# A nanobody at the surface of a Micromonospora flavin reductase

The starting design is a 126-residue nanobody that sits mainly against loops of its target, a flavin reductase from Micromonospora. Every structure and binding outcome here is computed rather than measured.

Target sequence: MRRPHLPLRPLWICAACARPWPCGEARVDLVRRYADDPAGLAGHLAGLLREATTDLDWICPEPPDPATIRRRFLGWSERMRHG

Starting nanobody: EVQLVESGGGLVQPGGSLRLSCAASGRTSSILMMAWYRQAPGKGRELVAGILRKRPIEYADSVKGRFTISRDNAKNTLYLQMNSLRPEDTAVYYCVAVAPYRDDDTGRDWELISYWGQGTLVTVSS

This is the structural model for those sequences.
Amino acid sequence: MRRPHLPLRPLWICAACARPWPCGEARVDLVRRYADDPAGLAGHLAGLLREATTDLDWICPEPPDPATIRRRFLGWSERMRHG
Amino acid sequence: EVQLVESGGGLVQPGGSLRLSCAASGRTSSILMMAWYRQAPGKGRELVAGILRKRPIEYADSVKGRFTISRDNAKNTLYLQMNSLRPEDTAVYYCVAVAPYRDDDTGRDWELISYWGQGTLVTVSS
Repeated sequence: MRRPHLPLRPLWICAACARPWPCGEARVDLVRRYADDPAGLAGHLAGLLREATTDLDWICPEPPDPATIRRRFLGWSERMRHG
Repeated sequence: EVQLVESGGGLVQPGGSLRLSCAASGRTSSILMMAWYRQAPGKGRELVAGILRKRPIEYADSVKGRFTISRDNAKNTLYLQMNSLRPEDTAVYYCVAVAPYRDDDTGRDWELISYWGQGTLVTVSS
């Protein structure tokens, strides 16, 4: 049985593949889970972005670029809805 | 930028112990976190244990109480002490290091990248 692609805090890497979460598999799972609720997915990801920003600000020597972390959490889902 | 070399795998009987090592080289000062992942035959990869600097931050439930992650920052070496081994622990064990990446060619976007070793095989069998 395959392990789920869940985030490992505080760096928010995937506990299955070690890529920055949400990884490709996690993105597929999220789209399927929220197939009937795209606004719910956007809200969920916005909340996770806030948590991840807080974690990464205290663990990283320099704060991550805000545009880059926003793109990581939100940009992929926006492209799917707009593209 | 970061190279990782695992060692210490081998064949051991159930109930036995092994100590895995992972030597890190290259830009090791940028490493934020190190971890052990494993992949059993026919299964996906999974986190075994993670360590932030010298503080363990996560163990898989299946290894809690049996495995201990530690790191010698002076030697840039990650360890996994594995006790009370079970056949279910049979897997290739991979060392992973997580560090920030900045690519001047793409406009200096910051993001985390994970570096992987080649893996070391642990077989637990009677």

Numbering is sequential along each chain and follows no antibody scheme. The binder's framework residues Tyr37, Leu47 and Trp116 lie along target Cys14 to Ala18. CDR1 and CDR3 cover target Leu11 and Ile13, CDR2 meets target Leu8 and Ile59, and CDR3 extends along target Cys60 to Thr68. Each variant is made from the parent, the best design so far, and all mutations are in the binder.

## The hydrophobic patch and its acidic neighbours

What is the likely effect of L52W, V98M and L112M, where Leu52 touches target Ile59, Val98 target Leu11 and Ile13, and Leu112 target Leu11?

A large loss in binding is predicted, and the variant cannot be placed reliably. The larger or longer side chains may crowd the interface, but none can be singled out.

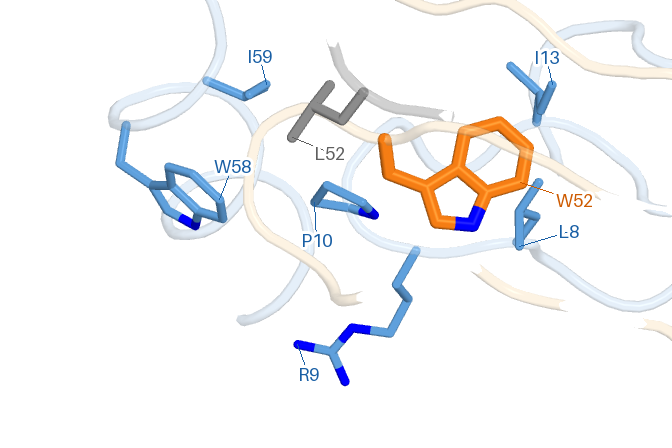
L52W laid onto the parent's pose near target Pro10, Trp58 and Ile59, with the old side chain gray, the new one orange and target residues blue. Dashes in these pictures mark polar contacts in a single prediction; the discussion ignores those that don't recur across predictions.

Met33 rests on target Leu8, Leu11 and Ile13, and Arg102 forms a salt bridge with target Glu62. Do M33V and R102E bring stronger binding?

No, predicted binding weakens greatly, and no dependable pose emerges. Valine may underfill the patch, while glutamate would turn a charge attraction into repulsion.

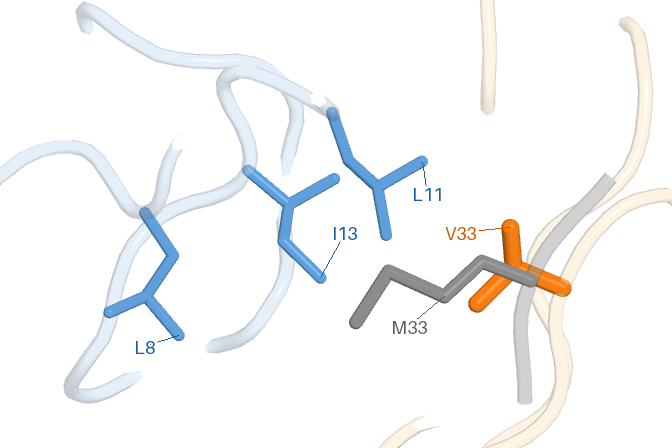
M33V beside target Leu8, Leu11 and Ile13.

Is D109H favourable or unfavourable, given that Asp109 in CDR3 lies near target Asp65?

It is predicted to be favourable, and this variant becomes the parent. His109 only grazes target Glu62, so the gain probably comes from relieving repulsion between two acids.

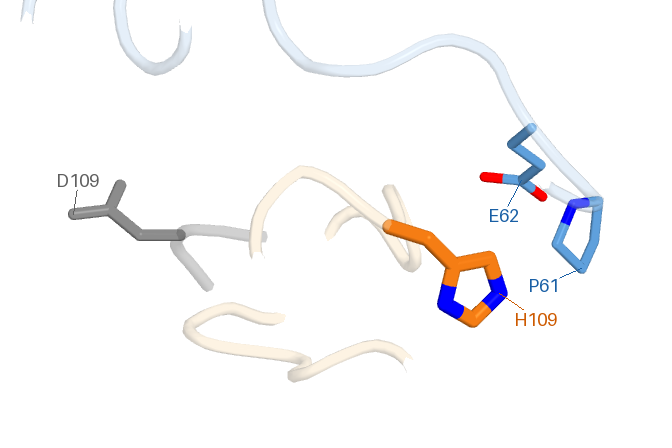
D109H near target Pro61 and Glu62, with the old binder laid onto the new pose.

## CDR2 and the neighbouring loops

Leu32 touches target Leu11, Arg53 hydrogen-bonds to the backbone of target Ile59, and His109 brushes target Glu62. Do L32V, R53M and H109K make an improvement?

No, the prediction is a regression. Val32 reaches target Leu11, Cys60 and Pro61, but Met53 holds no lasting contact and Lys109 lies near target Arg71. The lost bond and the like charges may outweigh the added packing.

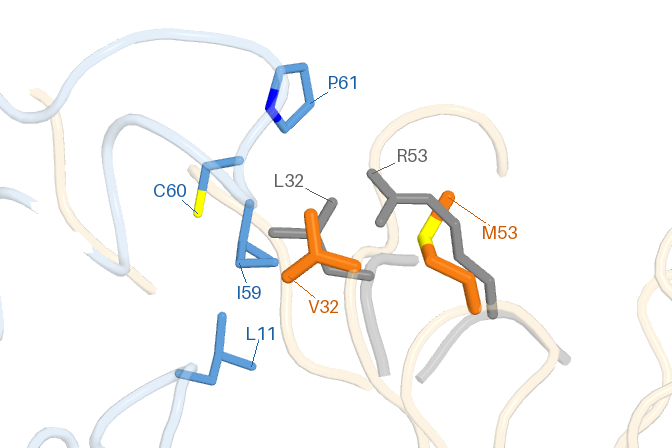
L32V and R53M with target Leu11, Ile59, Cys60 and Pro61.

Does L52E, replacing a CDR2 leucine that lies against target Pro10 and Ile59, make the association less stable?

Yes, the modelled association is less stable. Glu52 keeps only target Pro10, although binder Lys54 picks up target Trp58 and Ile59. A carboxylate probably suits this nonpolar spot less well than leucine.

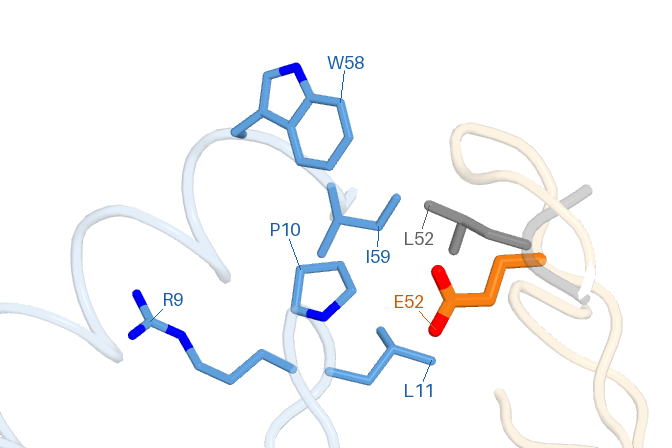
L52E among target Pro10, Trp58 and Ile59.

Arg53 bonds to the backbone of target Ile59, Glu58 touches target Leu8, and Ser114 both nestles against and hydrogen-bonds to target Ala18. Does binding go down after R53K, E58D and S114N?

Yes, predicted binding falls sharply. Asp58 still touches target Leu8, but Lys53 has no steady partner, and Asn114 keeps the hydrogen bond without the packing. Even conservative swaps alter reach and shape, which may matter here.

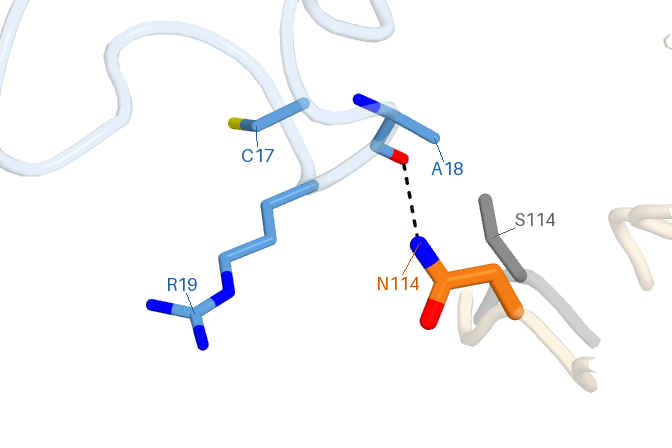
S114N beside target Cys17, Ala18 and Arg19.

What is the likely effect of L32I and S114T, where Leu32 meets target Leu11 and Ser114 meets target Ala18?

A loss in binding is expected. Ile32 retains its contact, while Thr114 keeps only the backbone hydrogen bond. CDR3 gains contacts with target Pro61 and Glu62, but binder Leu52 leaves target Ile59. Both new side chains branch near the backbone, which may hinder a close fit.

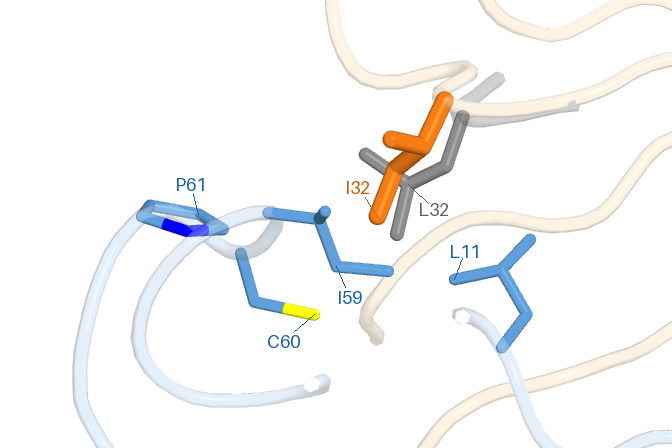
L32I with target Leu11, Ile59, Cys60 and Pro61.

## Along CDR3

Val98 sits against target Leu11 and Ile13. Does V98L bind more strongly than the parent?

No, computed binding is far weaker, with no reliable placement on the target. Leucine is also hydrophobic, so the result suggests a site with little room for a longer side chain.

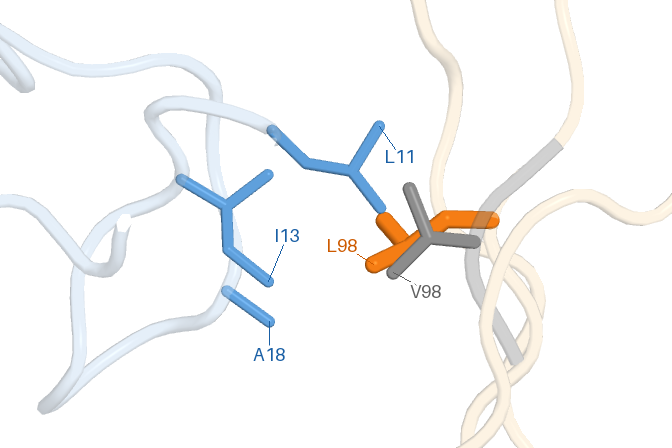
V98L near target Leu11, Ile13 and Ala18.

Glu58 contacts target Leu8, Trp110 covers target Pro64, Asp65 and Thr68, and Leu112 meets target Leu11. Are E58A, W110L and L112W favourable together?

They are predicted to be favourable, and all three are carried forward. Ala58 and Leu110 only skim the former partners. Trp112 bonds to the backbone of target Leu11 and packs among target Leu11, Ile13, Leu56 and Cys60. Binder Gly44 gains a backbone bond with target Met1, and His109 engages target Glu62 and Pro63. The loop may settle better, though no single mutation can take the credit.

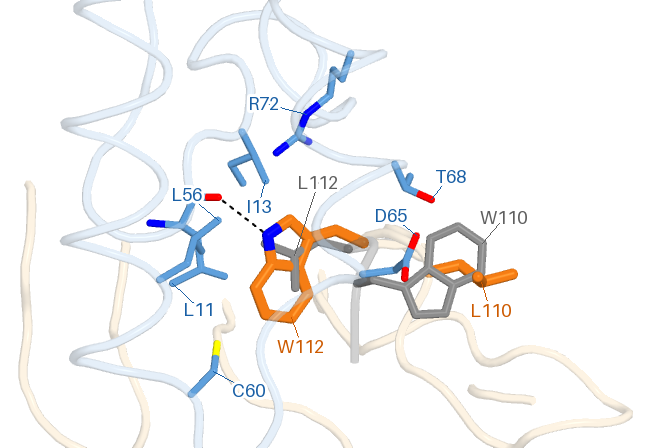
L112W and W110L with target Leu11, Ile13, Leu56, Cys60, Asp65 and Thr68.

Ile57 lightly touches target Arg9 and Pro10, Arg108 grazes target Asp65, and Ser114 holds target Ala18. Is the variant with I57Y, R108S and S114F an improvement?

No, it is a large predicted regression, without a trustworthy pose. Phenylalanine is bulky and cannot make serine's side-chain hydrogen bond, a plausible cause, although the other mutations may contribute.

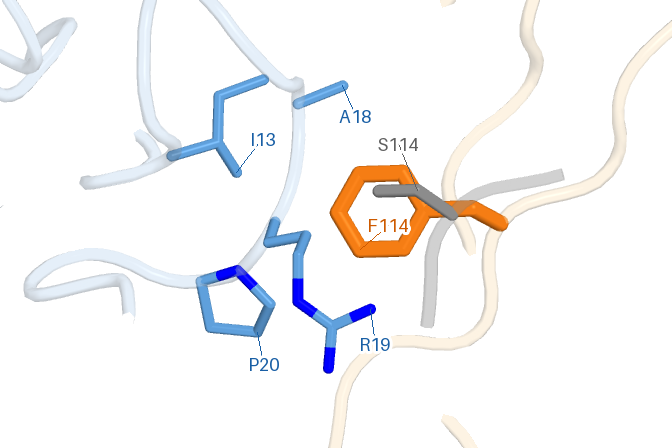
S114F near target Ile13, Ala18, Arg19 and Pro20.

His109 now bonds to the backbones of target Glu62 and Asp65 and leans on target Pro63 and Pro64. Does H109G make the association less stable?

Yes, it is predicted to be much less stable. Gly109 scarcely reaches target Thr68, and binder Glu111 loses target Pro20 and its salt bridge with target Arg72. Removing the ring and adding flexibility probably loosens this stretch of CDR3.

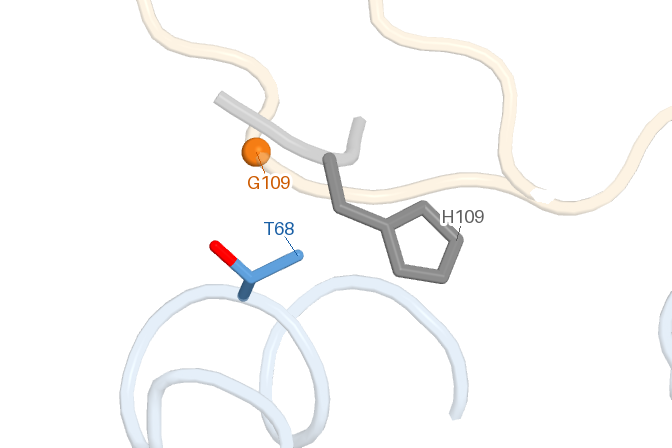
H109G near target Thr68, with the old binder laid onto the new pose.

## The face shared by CDR1 and CDR3

Does binding go down after M33F, which replaces the CDR1 methionine lying on target Leu8, Leu11 and Ile13?

No, predicted binding goes up, and Phe33 joins the parent. It meets the same residues, perhaps filling the patch better with its rigid ring. CDR3 contacts also shift: Arg108 gains target Pro63 and Pro64, His109 trades target Glu62 and Pro63 for Cys60, and Glu111 packs less against target Arg72.

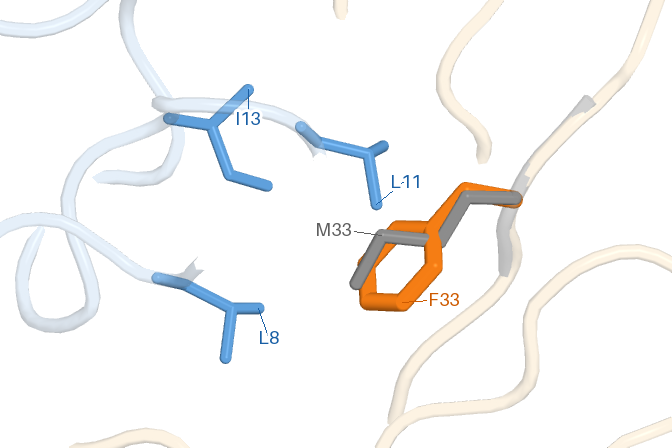
M33F with target Leu8, Leu11 and Ile13.

What is the likely effect of L32F and V98S, with Leu32 just brushing target Ile59 and Val98 resting on target Ile13?

A large loss in binding is predicted. Phe32 packs against target Ile59, but binder Arg53 and Trp112 lose their hold on that residue, and Ser98 hardly touches target Ile13. The ring may displace its neighbours, and serine may be too small and polar for its site.

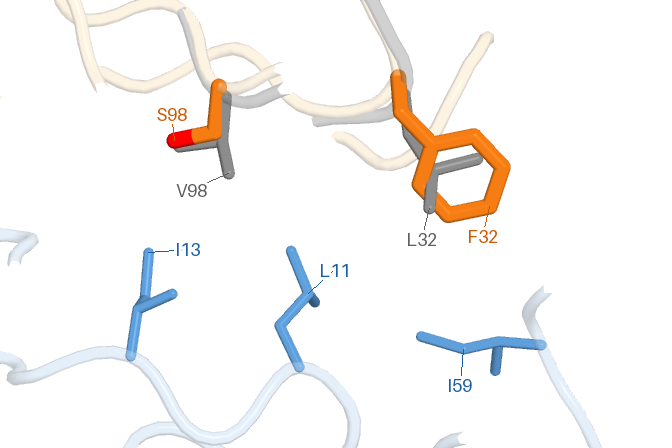
V98S and L32F with target Leu11, Ile13 and Ile59.

Asp104 has no steady target partner, while Trp112 bonds to target Leu11 and contacts it along with target Ile13, Leu56, Ile59 and Cys60. Do D104P and W112L strengthen binding?

Yes, stronger binding is predicted, and both are kept. Pro104 also lacks a steady partner, and Leu112 touches only target Leu56 and Cys60. His109 gains hydrogen bonds with target Glu62 and Leu32 settles on target Ile59, while Arg108 and Leu110 lose some packing. Proline may stiffen the loop helpfully, but the contacts do not clearly explain the gain.

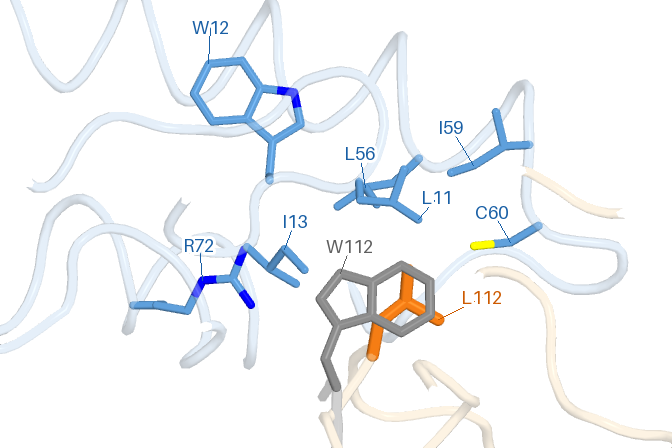
W112L among target Leu11, Ile13, Leu56, Ile59 and Cys60.

Arg102 pairs with target Glu62, and His109 contacts target Cys60 and Glu62 through Asp65. Are R102N and H109R favourable or unfavourable?

They are strongly unfavourable in the prediction. Asn102 loses the salt bridge, and Arg109 keeps only a bond to the backbone of target Glu62. Binder Leu110 and Glu111 let go of target Asp65 and Thr68, respectively. Losing the charge pair, histidine's compact fit or both probably unseats the loop.

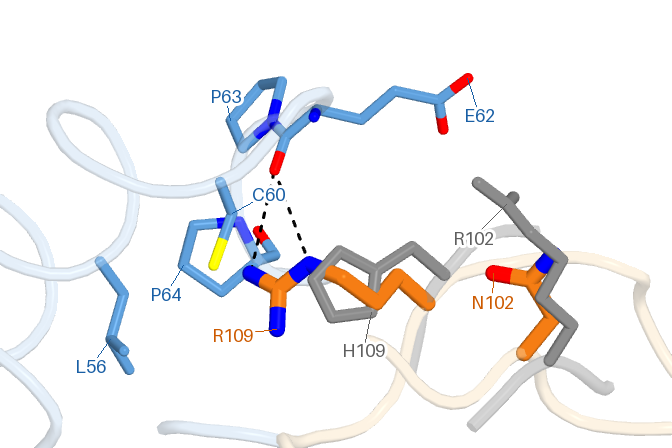
H109R and R102N with target Cys60, Glu62, Pro63 and Pro64.

Does F33H improve on the phenylalanine that covers target Leu8, Leu11 and Ile13?

No, modelled binding regresses. His33 retains only target Leu11. Binder Tyr37 moves its hydrogen bond from target Cys14 to Ala15, and Leu47 loses its backbone bond to the latter. A smaller, polar ring probably covers this hydrophobic patch less well.

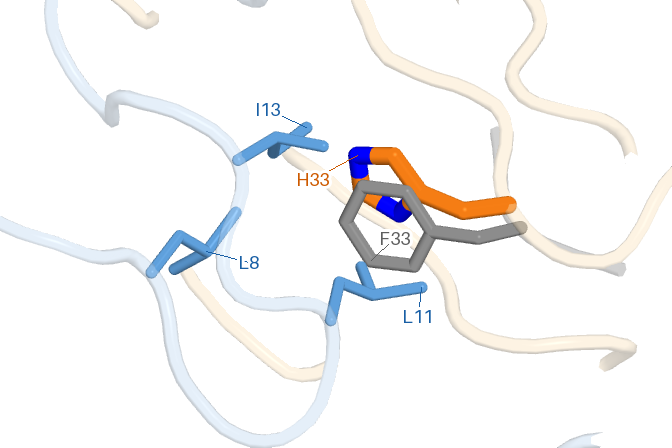
F33H beside target Leu8, Leu11 and Ile13.

## The whole interface

The best design carries M33F, E58A, D104P, D109H and W110L, with position 112 back at leucine. It has a confidently modelled interface and is predicted to bind far better than the start.

Final nanobody: EVQLVESGGGLVQPGGSLRLSCAASGRTSSILFMAWYRQAPGKGRELVAGILRKRPIAYADSVKGRFTISRDNAKNTLYLQMNSLRPEDTAVYYCVAVAPYRDPDTGRHLELISYWGQGTLVTVSS

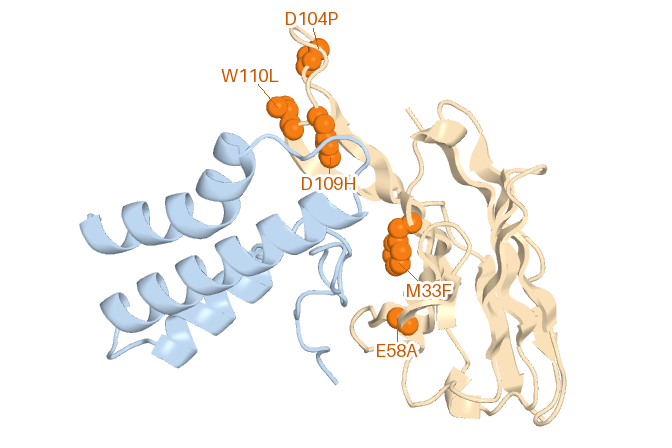
The final complex, with the target pale blue, the binder pale orange and side chains that differ from the start as orange spheres.

What does this target want from a binder? The predictions favour hydrophobic cover for target Leu8, Leu11 and Ile13, with phenylalanine at binder position 33 and compact valine at 98. They also favour histidine at 109, fitted along target Cys60 to Asp65, over aspartate or glycine.

Support for Arg53 at the backbone of target Ile59, Arg102 at target Glu62 and small Ser114 at target Ala18 is less direct, because these change only in combinations. Framework Tyr37, Leu47 and Trp116 hold target Cys14 to Ala18, and Glu46 and Glu111 pair with target Arg3 and Arg72, though none of these is varied.

The predictions disfavour a longer side chain at 98, a polar ring at 33 and acids at 52 or 109. Extra bulk is not automatically favoured either, since the best design has leucine rather than tryptophan at both 110 and 112.